# Mutating a minibinder against a Desulfocapsaceae Hpt domain

The target is an Hpt domain-containing protein from Desulfocapsaceae.

Target sequence: MATAEWNTGCMAIPKEERIEQIQEYLVEKFHLPREQISEMLPNFIGALVSHMDKLDVAFRSGDLIALGRAGHTMKGALLNLGINDCVDIAFELEQKGKAMDTTTDYSALLGELRERLGGLIR

Starting binder sequence: SRKEDDLVRLAVFIVEFLVKEGFSEKQIAKVAMRLMKLTNDADEDLTPDEREKAVMKEIGKMPSDIKEALKRLYKEAAKRLKEELKNE

A model of the two together, with the target as the first chain:
């Protein structure tokens, strides 16, 4: 598991590099033309923003089951876009939330997820 | 639940089969986008029966010229997924 380090480039991938990663993945796995991916990219990013918001709402509510379900939704969206470095975090949110685990630092997991996606969803 | 997502895997298999059968780039993209939207909305793992119902509902909304092919290709994709899961 990578440790959190600010401003090293290892944690916060620039937006343009993240976009190219997503384009390469969608061409390879979903056989989508790059022009169409570019047209739909704002929608893909908007979905990630929406899922991040749902995670935040569920966390603030204290409803761990809702948090775990929101984690599942984020995991699916990340897998669709090939953002695998974030999938582990969404998966942990899903598992720990659905298990109603009260010892997990959910704020830290959400913060790390937001940091890794920051260039893309800011 | 698992880190991988069975519905996402099914979507990828269906798209691969459409490419193999020579459907147009426009048709493939339309299917891929709708299946990606379906996977994006799920908040829980689906059972095989729930997955089939959800995907068939999306297939039912598609143009008639590709609908029957998609029903067949779904069955092929589901079979492939089942075989792969036996080895995991």
């Amino acid at each position: 598991m990578a440790t959190a380090e600010w401003n090293t480039g290892c944690m916060a991938i620039p937006k343009e590099e993240r976009i190219e990663q997503i384009q390469e993945y969608l061409v390879e796995k979903f056989h989508l033309p790059r022009e169409q991916i570019s047209e739909m990219l704002p929608n893909f990013i908007g979905a990630l923003v929406s899922h991040m918001d749902k995670l935040d709402v569920a966390f603030r509510s204290g409803d761990l089951i809702a948090l775990g379900r929101a984690g599942h939704t984020m995991k699916g969206a990340l897998l669709n876009l090939g953002i695998n470095d974030c999938v582990d975090i969404a998966f942990e949110l899903e598992q720990k939330g659905k298990a109603m685990d009260t010892t997990t630092d959910y704020s830290a997991l959400l913060g790390e997820l937001r940091e890794r996606l920051g260039g893309l969803i800011r | 639940s698992r880190k991988e997502d069975d519905l996402v895997r099914l979507a990828v298999f269906i798209v691969e089969f459409l490419v193999k059968e020579g459907f147009s780039e426009k048709q493939i993209a339309k299917v891929a986008m709708r299946l990606m939207k379906l996977t994006n909305d799920a908040d829980e793992d689906l059972t095989p029966d729930e997955r089939e119902k959800a995907v068939m509902k999306e297939i039912g909304k598609m143009p008639s010229d590709i609908k029957e092919a998609l029903k067949r290709l779904y069955k092929e994709a589901a079979k492939r997924l089942k075989e792969e899961l036996k080895n995991e």

All structures and binding changes here are computational predictions, and none has been checked by measurement.

## The binder's N-terminal loop

The binder mutation E4S is worth a look, because it is predicted to impair binding severely. E4 only grazes target K75 and L79, yet with serine in its place the binder cannot be positioned reliably. Such light contacts do not explain so large an effect. The starting design remains the incumbent, the best design so far and the one on which each new mutant is built.

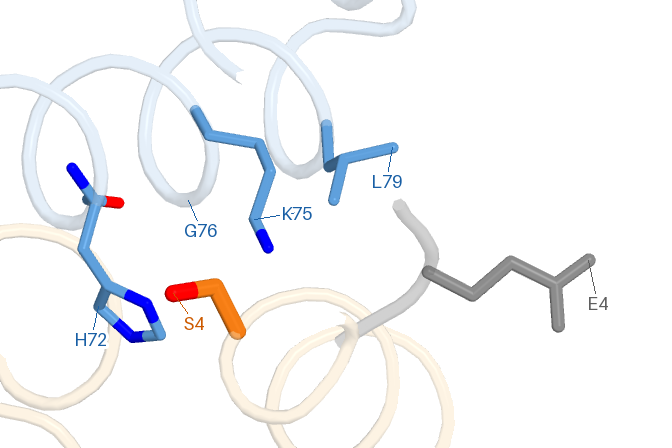
E4S overlaid on the earlier design's pose near target H72, K75, G76 and L79, with the old side chain gray, the new one orange and target residues blue. In every panel, a dashed line is a polar contact in that particular model; the text goes by what most predictions agree on, which may be fewer bonds.

## The helices against target F30 and N80

On this prediction, V12Q, T39V and R51M together would make binding stronger. In binder helix 1, Q12 keeps valine's contact with target F30, reaches K29 and hydrogen-bonds to Y25. In helix 2, V39 trades threonine's hydrogen bond to target N80 for packing against G76 and N80. Position 51, in helix 3, has no lasting target contact either way. The longer polar reach at 12 and the nonpolar fit at 39 are both plausible contributors, but neither is tested alone. This mutant becomes the incumbent.

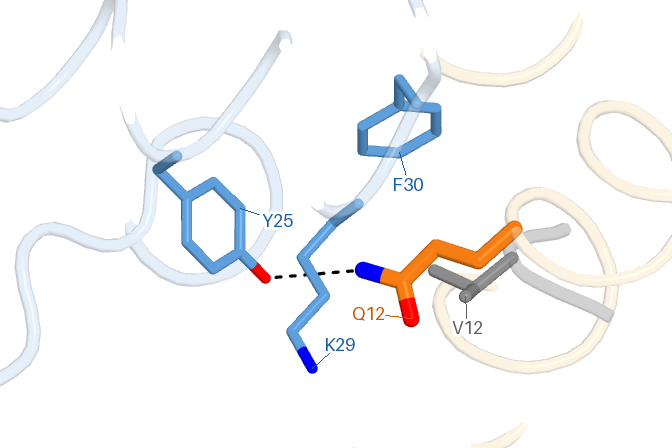
V12Q beside target Y25, K29 and F30.

Should V39L be made, recognition of the target is expected to deteriorate sharply. V39 lies against target G76 and N80, whereas the leucine mutant has no dependable pose. Glycine lets a neighbor approach the backbone closely, so there may be too little room for a longer side chain. Valine stays.

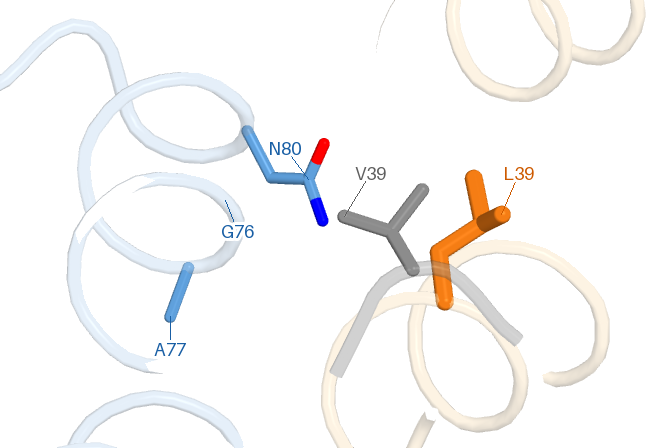
V39L beside target G76, A77 and N80.

The combination of Q12V, A29V and M36L merits a look, because it is modelled as greatly impairing binding. The complex becomes uncertain, leaving only the old contacts as a guide. Q12V removes the amide that bonds to target Y25, and A29V adds bulk next to target Q36. M36L puts a branched side chain where flexible methionine fits against target F30, F44 and N80. Any of these could matter, and none is kept.

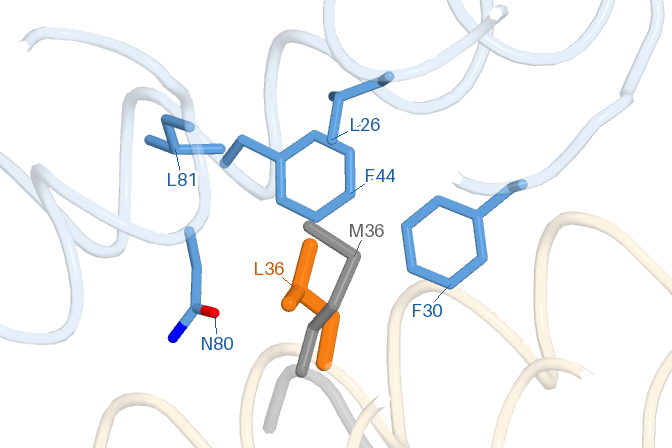
M36L among target L26, F30, F44, N80 and L81.

## The binder's loops and helix 2

On this prediction, S1R, R2H, N40H and E44G would make binding much weaker. In the N-terminal loop, R1 loses serine's hydrogen bond to target E94, and H2 exchanges a backbone hydrogen bond to target K75 for packing on K75 and F91. At the end of helix 2, H40 keeps contact with target A77 and adds A47 and a backbone hydrogen bond to H51. Just beyond it, G44 loses a backbone hydrogen bond to target H72. Binder K3 also leaves target D88 and F91, and binder V39 leaves target G76. The scattered losses seem to outweigh the gains, and the incumbent stands.

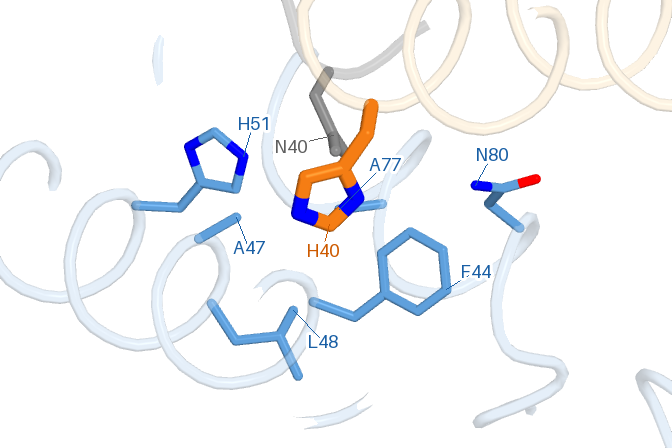
N40H near target F44, A47, H51, A77 and N80.

Should E4S, A11S, M33L and A42I be made, recognition is predicted to improve. In helix 2, M33 rests only on target M40, while L33 meets L32, Q36, M40 and F44, a mostly hydrophobic patch that suits leucine. S4 and S11 brush the target as lightly as their predecessors, and I42 keeps the backbone hydrogen bond to target T73. Elsewhere, binder K3, V8 and E16 gain contacts with target D88, G76 and H31 respectively, while binder S1 and A29 lose theirs with target E94 and Q36.

L33 is an attractive explanation, though an unproven one. All four mutations enter the incumbent, including E4S, which is strongly disfavored alone in the starting design. A mutation's effect can depend on the sequence around it.

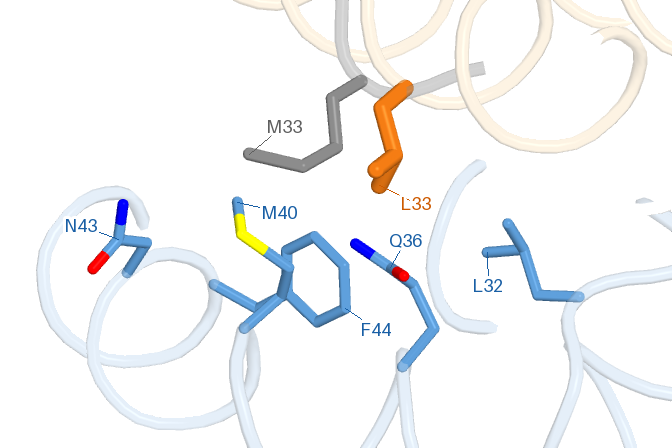
M33L among target L32, Q36, M40, N43 and F44.

E25N, M36F and D43R deserve a look, because together they are predicted to impair binding. The binder adopts a different pose, with position 25 in helix 2 moving from target P33 to E39. F36 retains methionine's packing partners and adds target L32, but the backbone hydrogen bond to N80 disappears. D43R replaces a salt bridge to target R69 with a like charge that makes no sustained contact. Ring bulk or charge repulsion might drive the shift. The incumbent is unchanged.

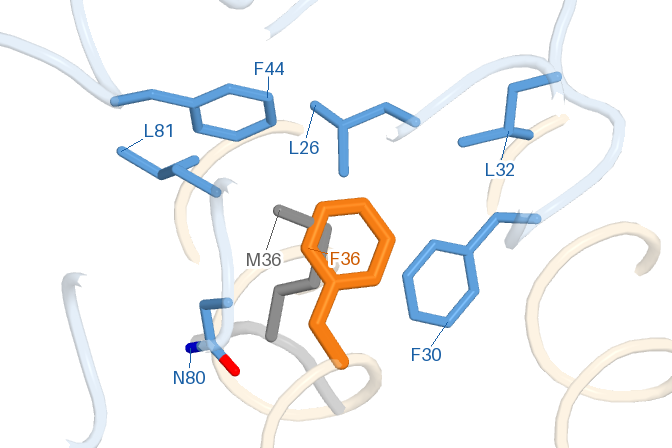
M36F among target L26, F30, L32, F44 and N80.

On this prediction, S4V, E25W and L33M would make binding far weaker. No trustworthy pose emerges. In the incumbent, S4 skims target K75 and L79, E25 leans on target P33, and L33 covers the patch around target M40 and F44. Restoring methionine may loosen that fit, and tryptophan may be too large at 25, but the effects cannot be separated. All three are dropped.

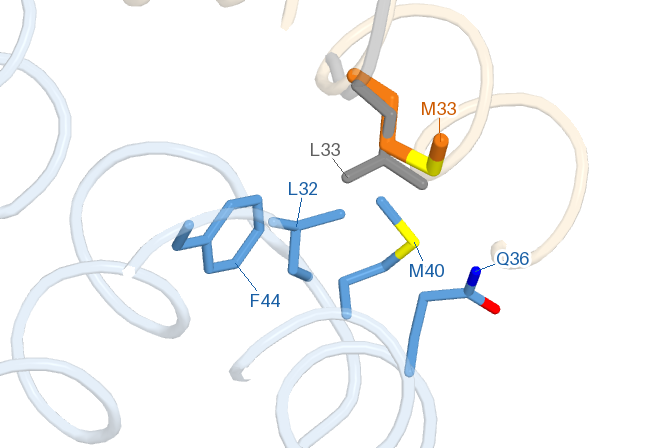
L33M overlaid on the earlier design's pose, with target L32, Q36, M40 and F44.

Should K3E, Q12P, V39I and D43E be made, recognition is expected to deteriorate severely. The binder's placement is again unresolved, and chemistry offers several possible reasons. K3E reverses the charge paired with target D88. Q12P removes the hydrogen bond to target Y25 and puts a helix-breaking residue in helix 1. V39I adds bulk against target G76, while D43E lengthens the acid paired with target R69. None carries forward.

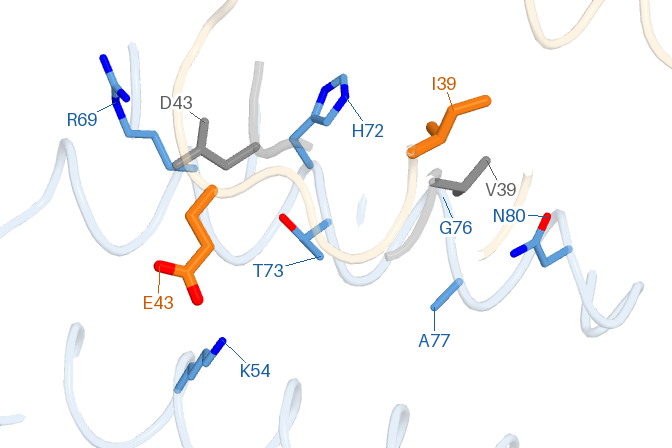
D43E and V39I overlaid on the earlier design's pose, with target R69, H72, T73, G76 and N80.

## The surfaces around target Q36 and R69

The set E25Y, A29N and D43E is worth a look, because it hardly moves predicted binding. Y25 gives up the contact with target P33. Where A29 makes only glancing contacts, N29 packs against target L32 and Q36 and hydrogen-bonds to the latter. E43 still touches target R69 but swaps the salt bridge for a backbone hydrogen bond to target K98. The contacts recently gained by binder K3, V8 and E16 also go. Gains and losses may cancel, and the incumbent stays.

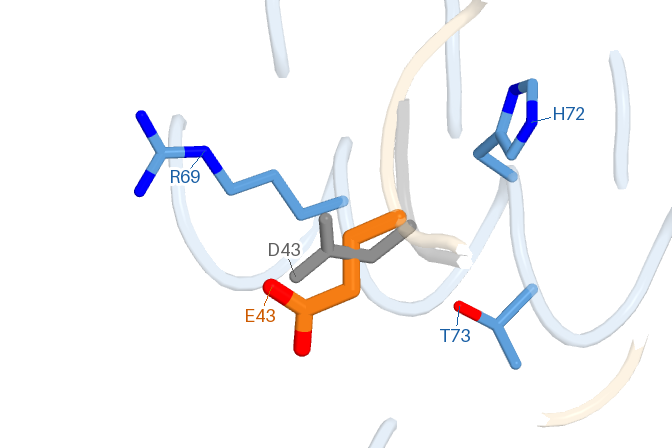
D43E beside target R69, H72 and T73.

On this prediction, D43F would make binding stronger. Aspartate in this binder loop both packs against target R69 and forms a salt bridge with it. Phenylalanine keeps only the packing, and binder E16 loses its hydrogen bond to target H31. As the sole mutation, D43F earns the credit. A likely reason is that an aromatic ring can lie along arginine's aliphatic stem or flat guanidinium group, whereas an exposed salt bridge must compete with water. This mutant becomes the incumbent.

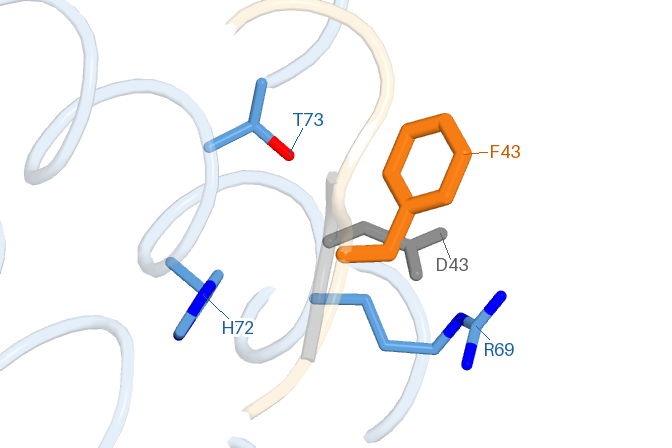
D43F beside target R69, H72 and T73.

Should Q12N, L33N and F43Y be made, modelled recognition will deteriorate greatly. The shorter N12 bonds to target K29 and no longer reaches Y25 or F30. N33 keeps only target F44, and its polar amide is probably a poor match for that oily patch. Y43 stays on target R69 and adds a backbone hydrogen bond to K98. Binder V15, A32 and M36 also lose packing, although binder E25 and I28 pick up target L32. The contacts point toward the two asparagines without isolating either. The mutant is set aside.

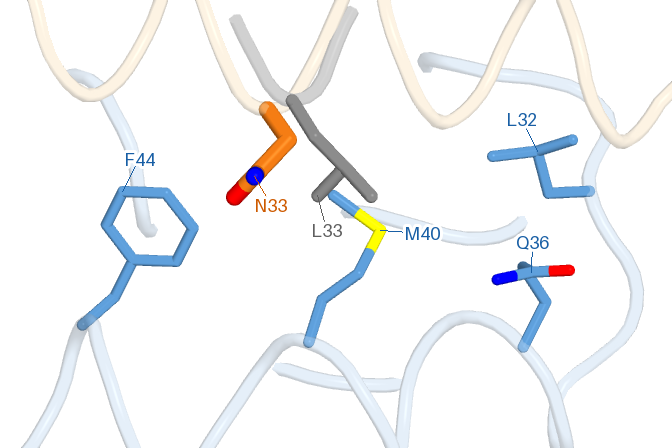
L33N among target L32, Q36, M40 and F44.

R2Y, A29S and F43Y merit a look, because they leave computed binding about the same. Y2 loses the backbone hydrogen bond to target K75, and binder K3 lets go of target D88 and F91. S29 hydrogen-bonds to target Q36, which binder L33 no longer touches, and Y43 again engages target R69 and K98. New contacts from binder D5, I42 and E44 to target L79, H72 and R69, respectively, may help compensate. Tyrosine thus looks tolerable at 43, but the incumbent is retained.

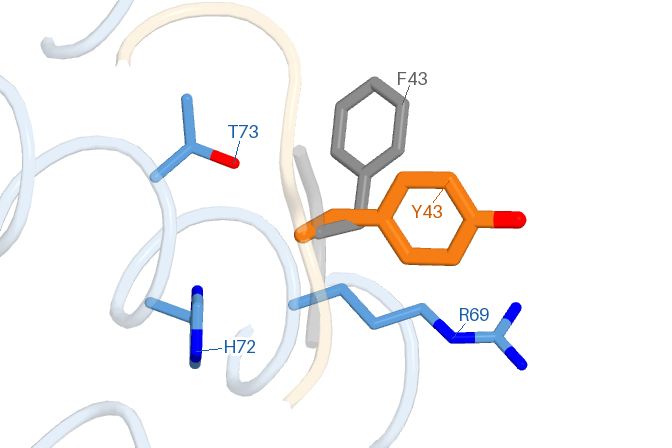
F43Y beside target R69, H72 and T73.

## The target's F30–P33 stretch and the charged contacts

On this prediction, S11T, E25P, E44N and D45N would make binding much weaker. The mutant has no well-defined position on the target. Proline could distort binder helix 2 where E25 meets target P33, and E44N removes a salt bridge to target R69. S11 only skims target F30. D45N should ease repulsion from target E94, but any such benefit is hidden here. None of the four is kept.

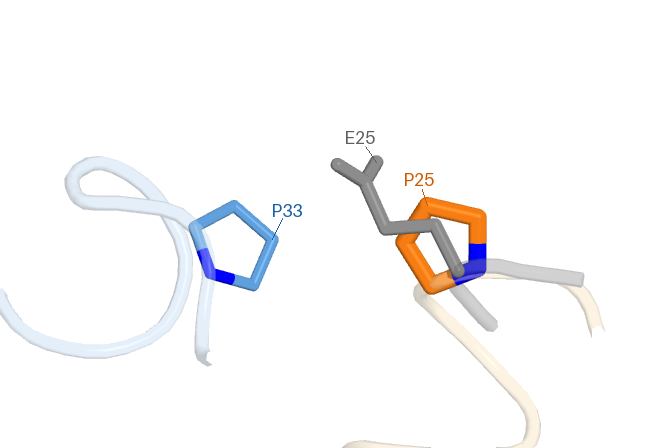
E25P overlaid on the earlier design's pose, beside target P33.

Should R2I, E16V, A32M and V39S be made, recognition is predicted to deteriorate steeply. Without a reliable complex, the incumbent's contacts are the only clues. Binder R2 has a backbone hydrogen bond to target K75, and binder E16 has no persistent partner. A32 sits against target F30 and L32, where methionine may be too big, while V39S shrinks the nonpolar surface offered to target G76 and N80. The incumbent holds.

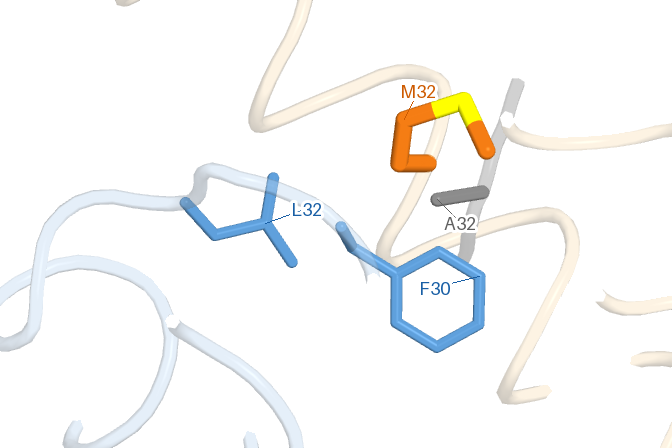
A32M beside target F30 and L32.

E25S is worth a look, because it is expected to impair binding severely. Serine loses glutamate's contact with target P33, and distant contacts rearrange. Binder R2 loses its bond to target K75, binder N40 switches from target H51 to N80, and binder E44 and D45 gain hydrogen bonds to target H72. The E25Y-containing mutant also loses P33 at little predicted cost, so that contact alone does not explain the result. E25 stays.

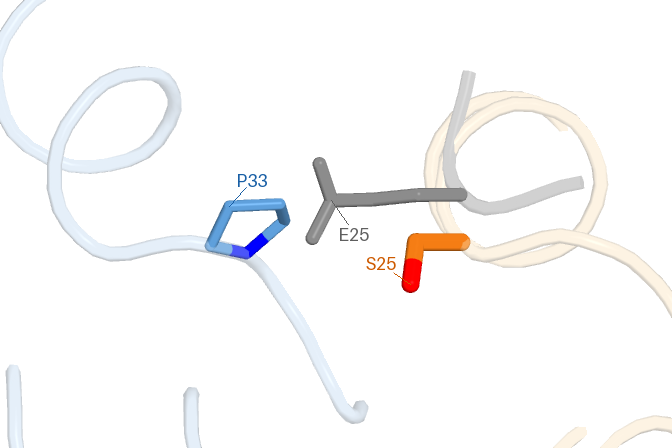
E25S beside target P33.

On this prediction, K3R, V19A, F43W and D45H would make binding far weaker. No convincing arrangement is found. K3R keeps the charge but reshapes the side chain facing target D88 and F91, and V19A trims a helix 1 contact with target H31. F43W enlarges the ring on target R69, and D45H removes the acid near target E94. The cause cannot be assigned, and the incumbent remains.

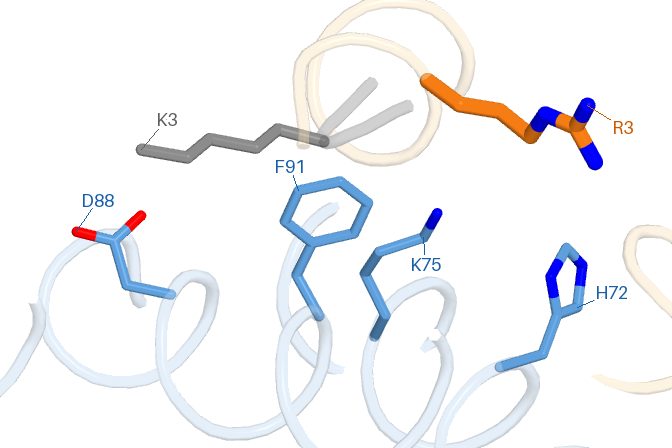
K3R overlaid on the earlier design's pose, with target H72, K75, D88 and F91.

## The whole interface

The best design carries E4S, A11S, V12Q, M33L, T39V, A42I, D43F and R51M. It is predicted to bind far better than the starting design, and its interface is modelled with confidence.

Final binder sequence: SRKSDDLVRLSQFIVEFLVKEGFSEKQIAKVALRLMKLVNDIFEDLTPDEMEKAVMKEIGKMPSDIKEALKRLYKEAAKRLKEELKNE

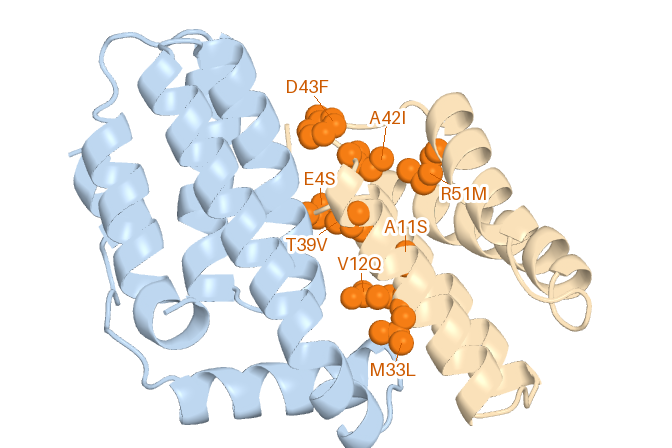
The final complex, with the target pale blue, the binder pale orange and side chains that differ from the start shown as orange spheres.

The predictions favor a nonpolar face on binder helix 2: alanine at 32 against target F30 and L32, leucine at 33 on the patch around target M40 and F44, methionine at 36 among target L26, F30, F44 and N80, and compact valine at 39 over target G76. On helix 1, they favor glutamine at 12 to reach target Y25, with valines at 8, 15 and 19 covering target L79, N80, F30 and H31.

The clearest single predicted gain comes from phenylalanine at binder position 43, which suits target R69 better than aspartate does. The favored design also keeps binder N40 on target H51, along with salt bridges from binder K3 to target D88 and from binder E44 to target R69, although the K3 bridge appears dispensable in one mutant.

The predictions argue most directly against leucine at 39, serine at 25 and, in the starting sequence, serine alone at 4. With less certainty, since these come in combinations, they also disfavor helix prolines, a polar residue at 33, a shorter one at 12, extra bulk at 32, leucine or phenylalanine at 36, and a positive charge facing target R69.